Biochemist: What stands out at this site is a phenylalanine on a target loop, with binder side chains gathered around it. The target is an integron-associated effector binding protein domain-containing protein from Lactiplantibacillus, possibly just one domain of it.

Its sequence is: MSFFDTVCCYYKGNQTEYQGNSQKVGLIMTTYQIETKEQFTVVGLELTIKSQFNDFAGISREKADFWQRIEADGALAELKSGVKDDCLYAVNEAVNNKMMYYAAVLPKNDTLRADRRIDFPSGPYLVVTGSATSQDELAGQLTGAVFGEILPQLTSHRYVGGPNAIQIQADGDQFKGVALVPVVAN

The starting 63-residue minibinder is: DLAYRLKIAALARFGFNPDDFKVLKIIKIPIDEDIDEYEVELEDEDGNVYDVSIKRKRREDDQ

In silico complex, binder last:
Amino acid sequence: MSFFDTVCCYYKGNQTEYQGNSQKVGLIMTTYQIETKEQFTVVGLELTIKSQFNDFAGISREKADFWQRIEADGALAELKSGVKDDCLYAVNEAVNNKMMYYAAVLPKNDTLRADRRIDFPSGPYLVVTGSATSQDELAGQLTGAVFGEILPQLTSHRYVGGPNAIQIQADGDQFKGVALVPVVAN
Amino acid sequence: DLAYRLKIAALARFGFNPDDFKVLKIIKIPIDEDIDEYEVELEDEDGNVYDVSIKRKRREDDQ
């Protein structure tokens, strides 16, 4: 089982949210916003994905193995000890035609050791929130909503590459998530 | 505009700029009462060609 690995380009046409006992409806109740953000930097542990982008099963396996490894060897716990905002960032980035994937944090100070710094540019962002009972379900729902529905239909802005992230925070026995996608105005 | 929507669905989640890819072919396959599958052929800047399968809830403006 993969933590962030729901690879379904699944479109949800109506908004639905997880609300108590009403979660059987297959819709995400999301509000999206376009928010202007200052530049920020996360630091983290990197995975260079070797599967091609159309090999969803391969990508899913690589991401699952990555999360399992960094948890088992203590690297994830060490990364989390340096957080500023108590959030974990799952980041996708294409660099020189390579798919990069990062488990990252907003660092409290410069002394945190990490494989990579990821700079998110200043400017407008598509911002989408959600919640789920597992990180894997959360990532799948937000990825599907953002890339399968909201972003393709957005007429005011478009995505032209750059790092995109899901910010994840534990909230009792659930997880809250915020997708952060840099966009440019049309 | 279907080509753009499919490029976003296939590529953007991984951080690729959709403008760096060309859609060569789209085949729509109804697979359920309210879900279509799209078989999409994409070409990158180096001329490499990829086949991608994308499932979407059926929309009137995907015509």
């Amino acid at each position: 089982m993969s933590f962030f690995d729901t690879v379904c380009c699944y479109y949800k046409g109506n908004q639905t949210e997880y609300q108590g006992n009403s979660q059987k409806v297959g819709l995400i109740m999301t509000t999206y916003q376009i928010e202007t953000k200052e530049q920020f930097t996360v630091v983290g542990l990197e995975l260079t994905i070797k599967s091609q982008f159309n090999d969803f099963a391969g990508i899913s396996r690589e991401k699952a193995d990555f999360w399992q490894r960094i948890e088992a060897d203590g690297a994830l716990a060490e990364l989390k000890s340096g957080v500023k905002d108590d959030c974990l960032y799952a980041v996708n980035e294409a660099v020189n035609n390579k798919m990069m994937y990062y488990a990252a944090v907003l660092p409290k100070n410069d002394t945190l050791r990490a494989d990579r710094r990821i700079d998110f540019p200043s400017g407008p962002y598509l911002v989408v929130t959600g919640s789920a009972t597992s990180q894997d379900e959360l990532a799948g729902q937000l990825t599907g909503a953002v890339f399968g529905e909201i972003l393709p239909q957005l007429t005011s802005h478009r995505y032209v590459g750059g790092p995109n992230a899901i910010q994840i925070q534990a909230d009792g026995d659930q997880f809250k998530g915020v997708a952060l996608v840099p966009v440019v105005a049309n | 505009d279907l080509a753009y929507r499919l490029k976003i669905a296939a590529l953007a989640r991984f951080g690729f700029n959709p403008d760096d890819f060309k859609v060569l072919k789209i085949i729509k396959i109804p697979i359920d009462e309210d879900i279509d599958e799209y078989e999409v052929e994409l070409e990158d800047e180096d001329g490499n060609v990829y086949d991608v399968s994308i499932k979407r809830k059926r929309r009137e403006d995907d015509q």

Structural biologist: That residue is the target's F53. The binder's first helix also lies against target F147, L151 and P152. Every structure and binding effect here is computed, not measured.

Biochemist: Summarise what the first candidate, L42T with K55L, does to binding.

Structural biologist: Reduced binding is predicted, so we keep the starting design. On the binder's second strand, L42 rests against target F53, which the smaller, polar threonine hardly reaches. Binder F16 loses that ring too. Position 55 only grazes target C9 and Y10 either way. Thinner cover for F53 is a plausible cause, but the mutations aren't separated.

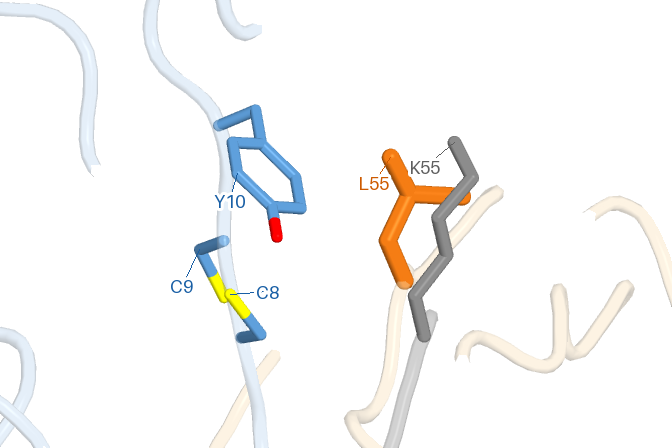
K55L near target C8, C9 and Y10, with the old side chain gray, the new one orange and target residues blue. These views use one predicted model apiece and draw its polar contacts as dashes; the discussion ignores those that don't recur across predictions.

Biochemist: If we swap in R5I and F14V, does the binder hold on any differently?

Structural biologist: Not really; the modelled hold is much the same, and neither is kept. In the first helix, isoleucine meets target P152 as arginine does. F14 nestles among target F53, F56, I59 and M99, while valine reaches only M99. New contacts elsewhere, including a backbone hydrogen bond from binder R13 to target N92, may compensate.

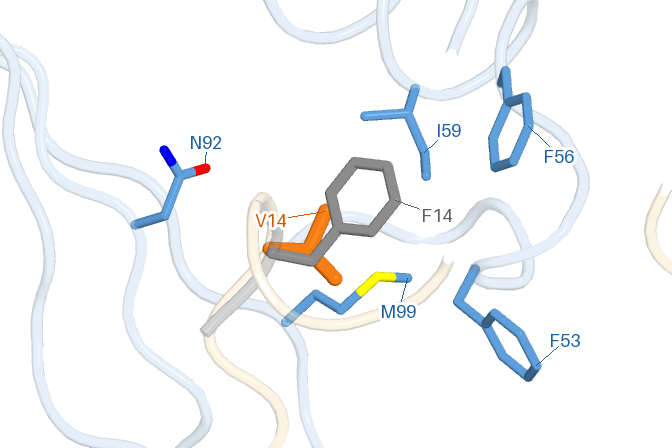
F14V with target F53, F56, I59 and M99.

Biochemist: How would you describe the impact of G15R with R56L?

Structural biologist: Strongly negative, the prediction says, and both are dropped. No reliable bound arrangement emerges. Binder G15, in the loop after the first helix, sits close to target E93, A94, Y159 and G162, where arginine may not fit. R56, on the third strand, only brushes target Q153. I suspect position 15, though this pair can't establish that.

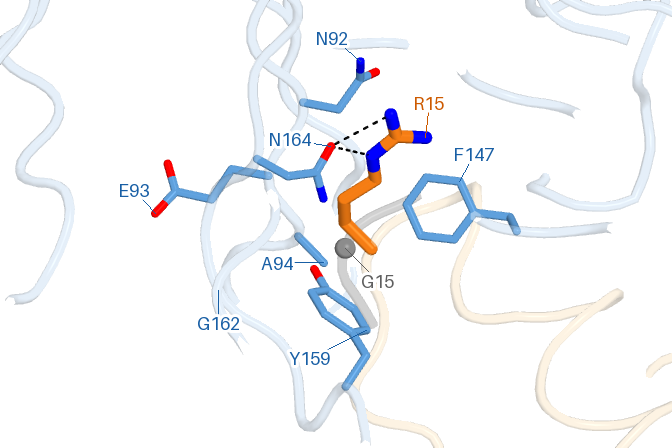
G15R with target E93, A94, Y159 and G162.

Biochemist: Tell me whether R13T with Y50V affects binding.

Structural biologist: It doesn't appear to in the model, so neither stays. Helix residue R13 lies against target T143 and F147; threonine keeps F147 and makes backbone hydrogen bonds to target N92 and N164. On the third strand, valine gives up tyrosine's contact with target Q52 but retains F53 and N54. Gains and losses may cancel.

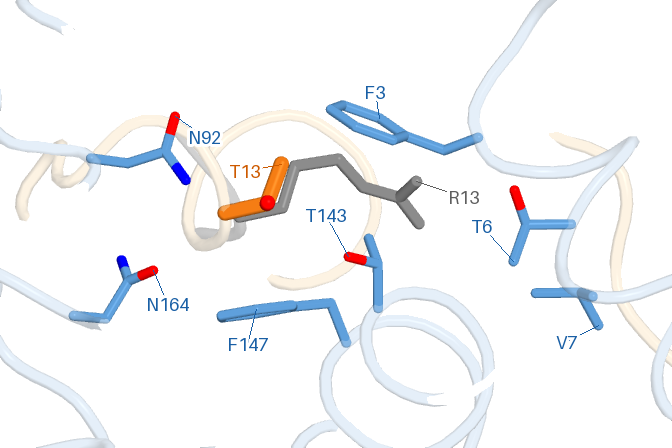
R13T with target N92, T143, F147 and N164.

Biochemist: What is the consequence of R59K?

Structural biologist: Predicted binding is unaltered, and we keep arginine. In the binder's tail, R59 lies against target Q153 and hydrogen-bonds to it, whereas lysine finds no lasting partner. That contact seems dispensable, although binder I8 picking up target F147 could offset its loss.

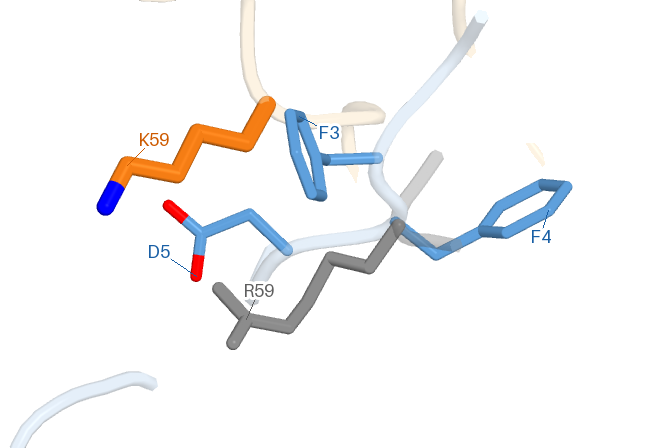
R59K with target F3, F4 and D5, the old binder laid onto the new pose.

Biochemist: Does F16L change the binder's hold?

Structural biologist: Yes, it is predicted to hold better, and this becomes the best design so far. Leucine touches the same target residues from this loop position as phenylalanine: F53, A94, N97 and M99. Nearby, binder R13 gains a backbone hydrogen bond to target N92, and binder N17 meets target G161. My inference is that a smaller, still hydrophobic side chain lets this stretch settle more snugly.

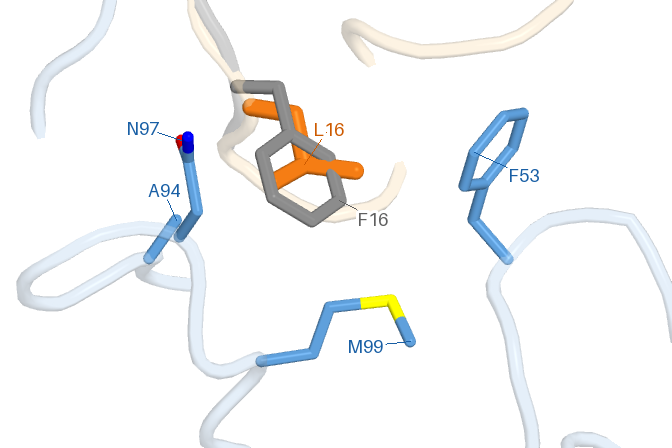
F16L with target F53, A94, N97 and M99.

Biochemist: How would you describe the impact of adding R5K to that?

Structural biologist: Negligible, going by the prediction, so it isn't adopted. Lysine preserves arginine's contact with target P152 and adds a hydrogen bond to Q153, while binder R59 forms a salt bridge with target E149. Such polar contacts compete with water, which may be why they bring no clear benefit.

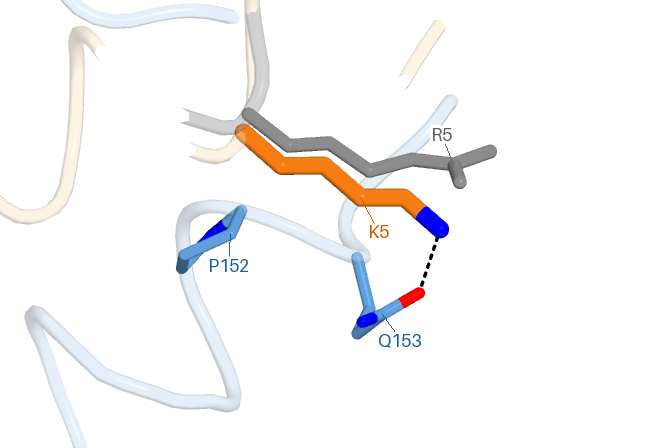
R5K with target P152 and Q153.

Biochemist: Tell me whether Y4R with I54L makes a difference.

Structural biologist: It seems to: computed binding improves, and both join F16L in the best design so far. Early in the helix, Y4 leans on target R158 and hydrogen-bonds to the backbone of Y159; arginine bonds to the backbone of target P152 instead. On the third strand, I54 has no stable partner at this stage, but leucine reaches target F56, a suitable hydrophobic match. Binder R56 also bonds to the backbone of target G148, and binder R59 pairs with target E149, though binder N17 and P18 lose some packing. Neither mutation can take the credit alone.

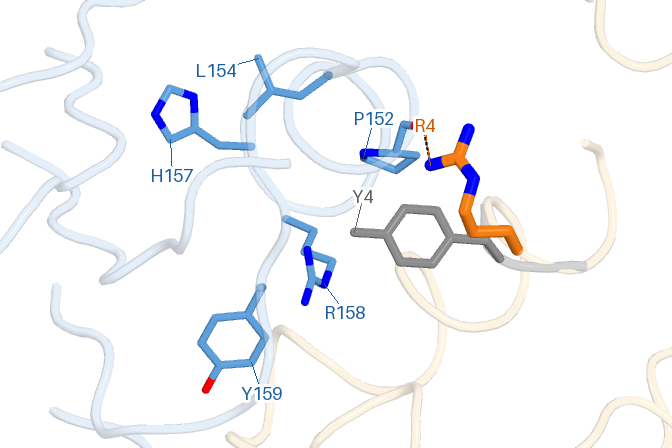
Y4R with target P152, R158 and Y159.

Biochemist: Summarise the effect of A12G with V23A.

Structural biologist: Reduced binding is expected against the best design so far, so both are discarded. The methyl of helix residue A12 tucks against target F147 and Y159. Glycine keeps the backbone hydrogen bond to target N164 but loses that packing, and the binder shifts. Position 23, on the first strand, makes no sustained target contact either way. The missing methyl may be responsible, but V23A could also loosen the binder's fold.

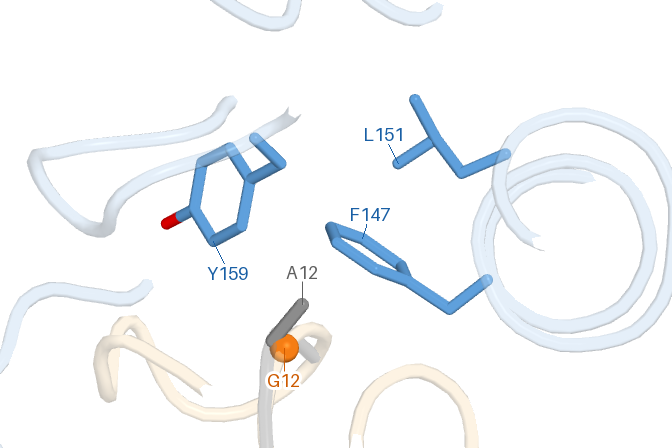
A12G with target F147, L151 and Y159.

Biochemist: If we swap in A9M and D34E, is the hold any different?

Structural biologist: Not really, in the model, and we keep neither. A9 in the helix just skims target F147 and P152. Methionine settles onto P152, but binder R56 loses its bond to target G148, perhaps an even trade. Loop position 34 doesn't engage the target with either acid.

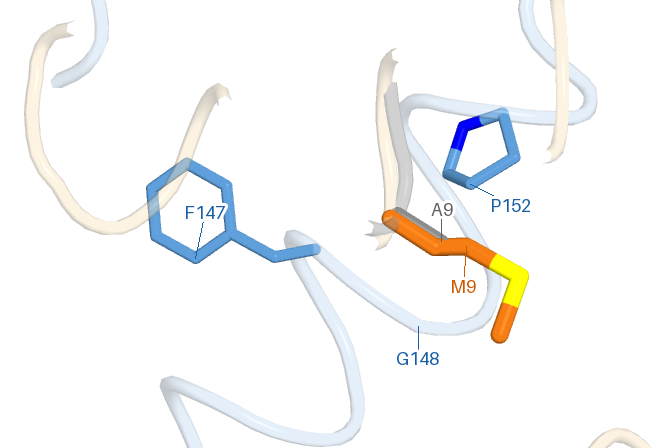
A9M with target F147, G148 and P152.

Biochemist: What about the impact of E45Q?

Structural biologist: Most likely negligible, by prediction, so E45 stays. Neither side chain holds the target from this binder loop, so removing the charge probably matters little. Binder P18 regains target Y159 without evident benefit.

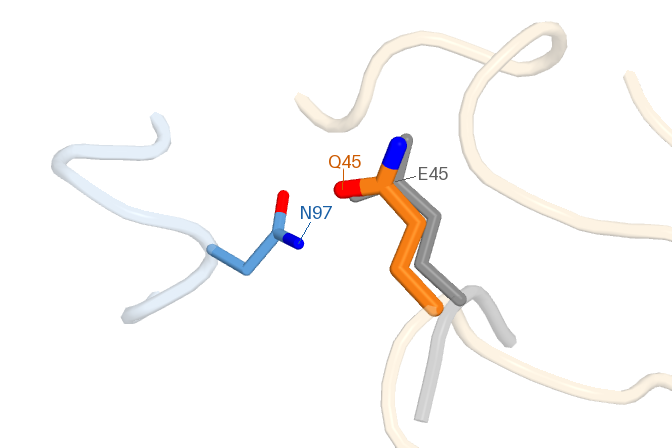
E45Q with target N97.

Biochemist: Tell me whether K28R with D34E affects binding.

Structural biologist: It isn't predicted to, and they aren't carried forward. Both preserve charge, one on the first strand and one in a loop, and neither position has a lasting target contact before or after.

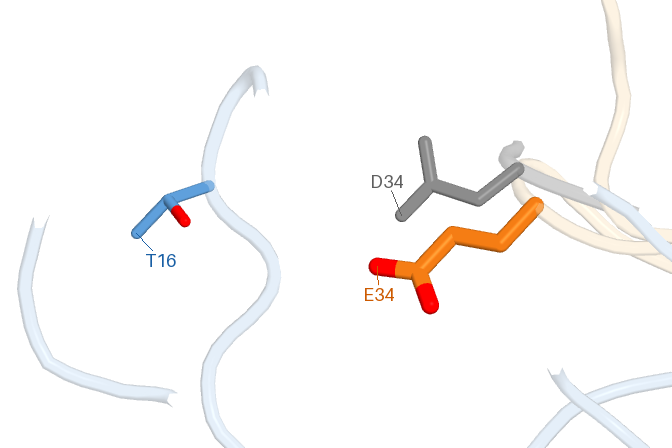
D34E with target T16.

Biochemist: Summarise the consequence of G15F.

Structural biologist: Sharply reduced binding is predicted, and glycine stays. Binder G15 now makes a backbone hydrogen bond to target Y159; with phenylalanine, no dependable complex is found. This time the position is isolated, and the result echoes the G15R candidate. Probably there is no room for a large side chain, or the loop needs a backbone shape that glycine adopts easily.

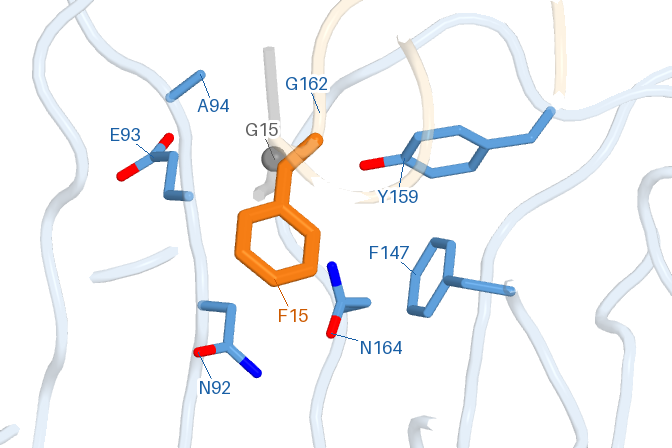
G15F with target A94, F147, Y159 and G162.

Biochemist: With R5K and K57P together, does the binder hold differently?

Structural biologist: The computed hold is about as before, so neither is retained. Lysine covers target P152 and Q153 as arginine now does, again adding a hydrogen bond to Q153. On the third strand, K57 has no regular partner, and proline merely grazes target E149. Position 5 looks tolerant, since arginine, lysine and isoleucine all reach P152.

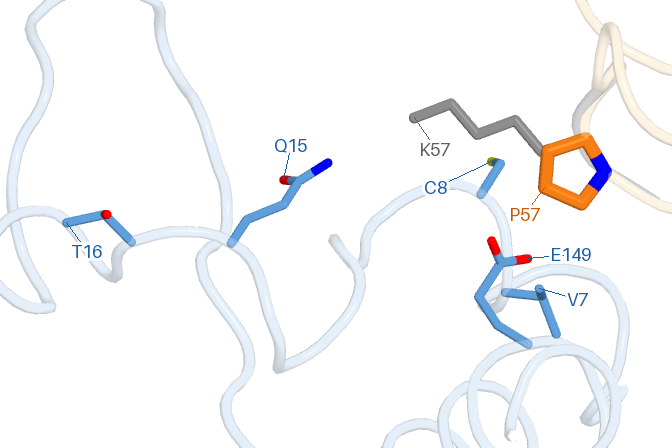
K57P with target V7, C8 and E149.

Biochemist: How would you describe the impact of I8W?

Structural biologist: Very negative, according to the prediction, so I8 remains. This helix residue fits against target L151 and P152. Tryptophan keeps L151 but trades P152 for Y159, and the binder moves. Binder A12 loses its hydrogen bond to target N164, and binder N17 lets go of target V160. The bulky ring presumably pushes the helix out of place.

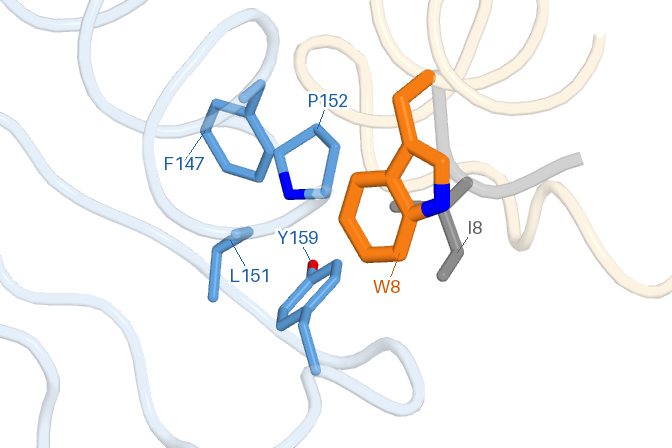
I8W with target F147, L151, P152 and Y159.

Biochemist: Tell me whether A12H with D51I changes binding.

Structural biologist: It seems to: modelled binding weakens, and both are rejected. Histidine still touches target F147 and Y159, but alanine's backbone bond to N164 disappears and the binder shifts. Binder R13 and N17 lose their bonds to target N92 and V160, despite a new salt bridge from R13 to target D5. On the third strand, position 51 keeps its backbone bond to target N54. Alanine may be the size that suits position 12, though both replacements come with a second mutation.

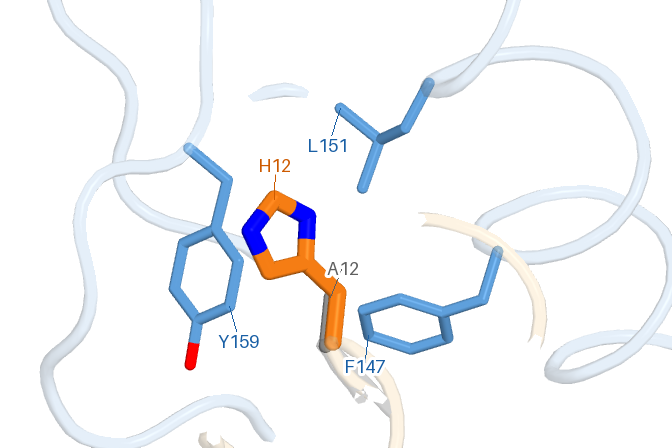
A12H with target F147, L151 and Y159.

Biochemist: Which design comes out best overall?

Structural biologist: The one carrying Y4R, F16L and I54L. It is predicted to bind better than the start, with a confidently modelled interface.

Its sequence is: DLARRLKIAALARFGLNPDDFKVLKIIKIPIDEDIDEYEVELEDEDGNVYDVSLKRKRREDDQ

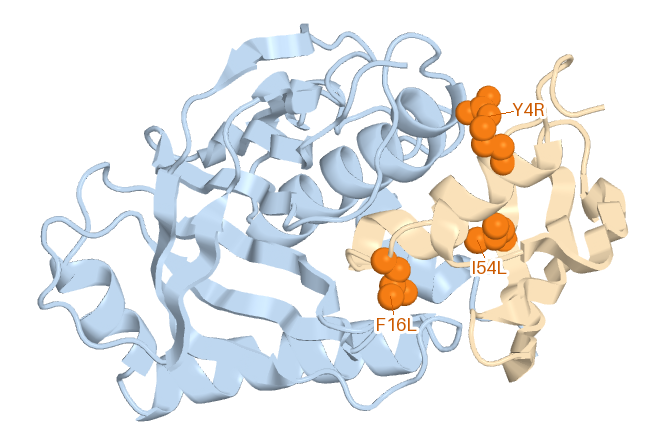
The final complex, with the target pale blue, the binder pale orange and side chains that differ from the start as orange spheres.

Biochemist: So what does this target want from a binder?

Structural biologist: The predictions favor hydrophobic cover for target F53, supplied by binder L11, F14, L16, F21, L42, Y50 and V52, with leucine preferred over phenylalanine at 16. Along the helix, they favor a medium-sized aliphatic residue at 8 against target L151 and P152, alanine at 12 against F147 and Y159, and then glycine at 15. Arginine at 4, bonding to the target backbone, and leucine at 54, against target F56, are favored as a pair. Binder positions 5 and 59 are forgiving, and smaller residues at 13, 14 and 50 are tolerated in the combinations tried.

The clearest thing to avoid is bulk at 8 or 15. Resizing 12 or putting a small polar residue at 42 also looks risky, on less direct evidence. Above all, the predictions favor a close fit that preserves the hydrogen bonds to target N92, Y159, V160 and N164.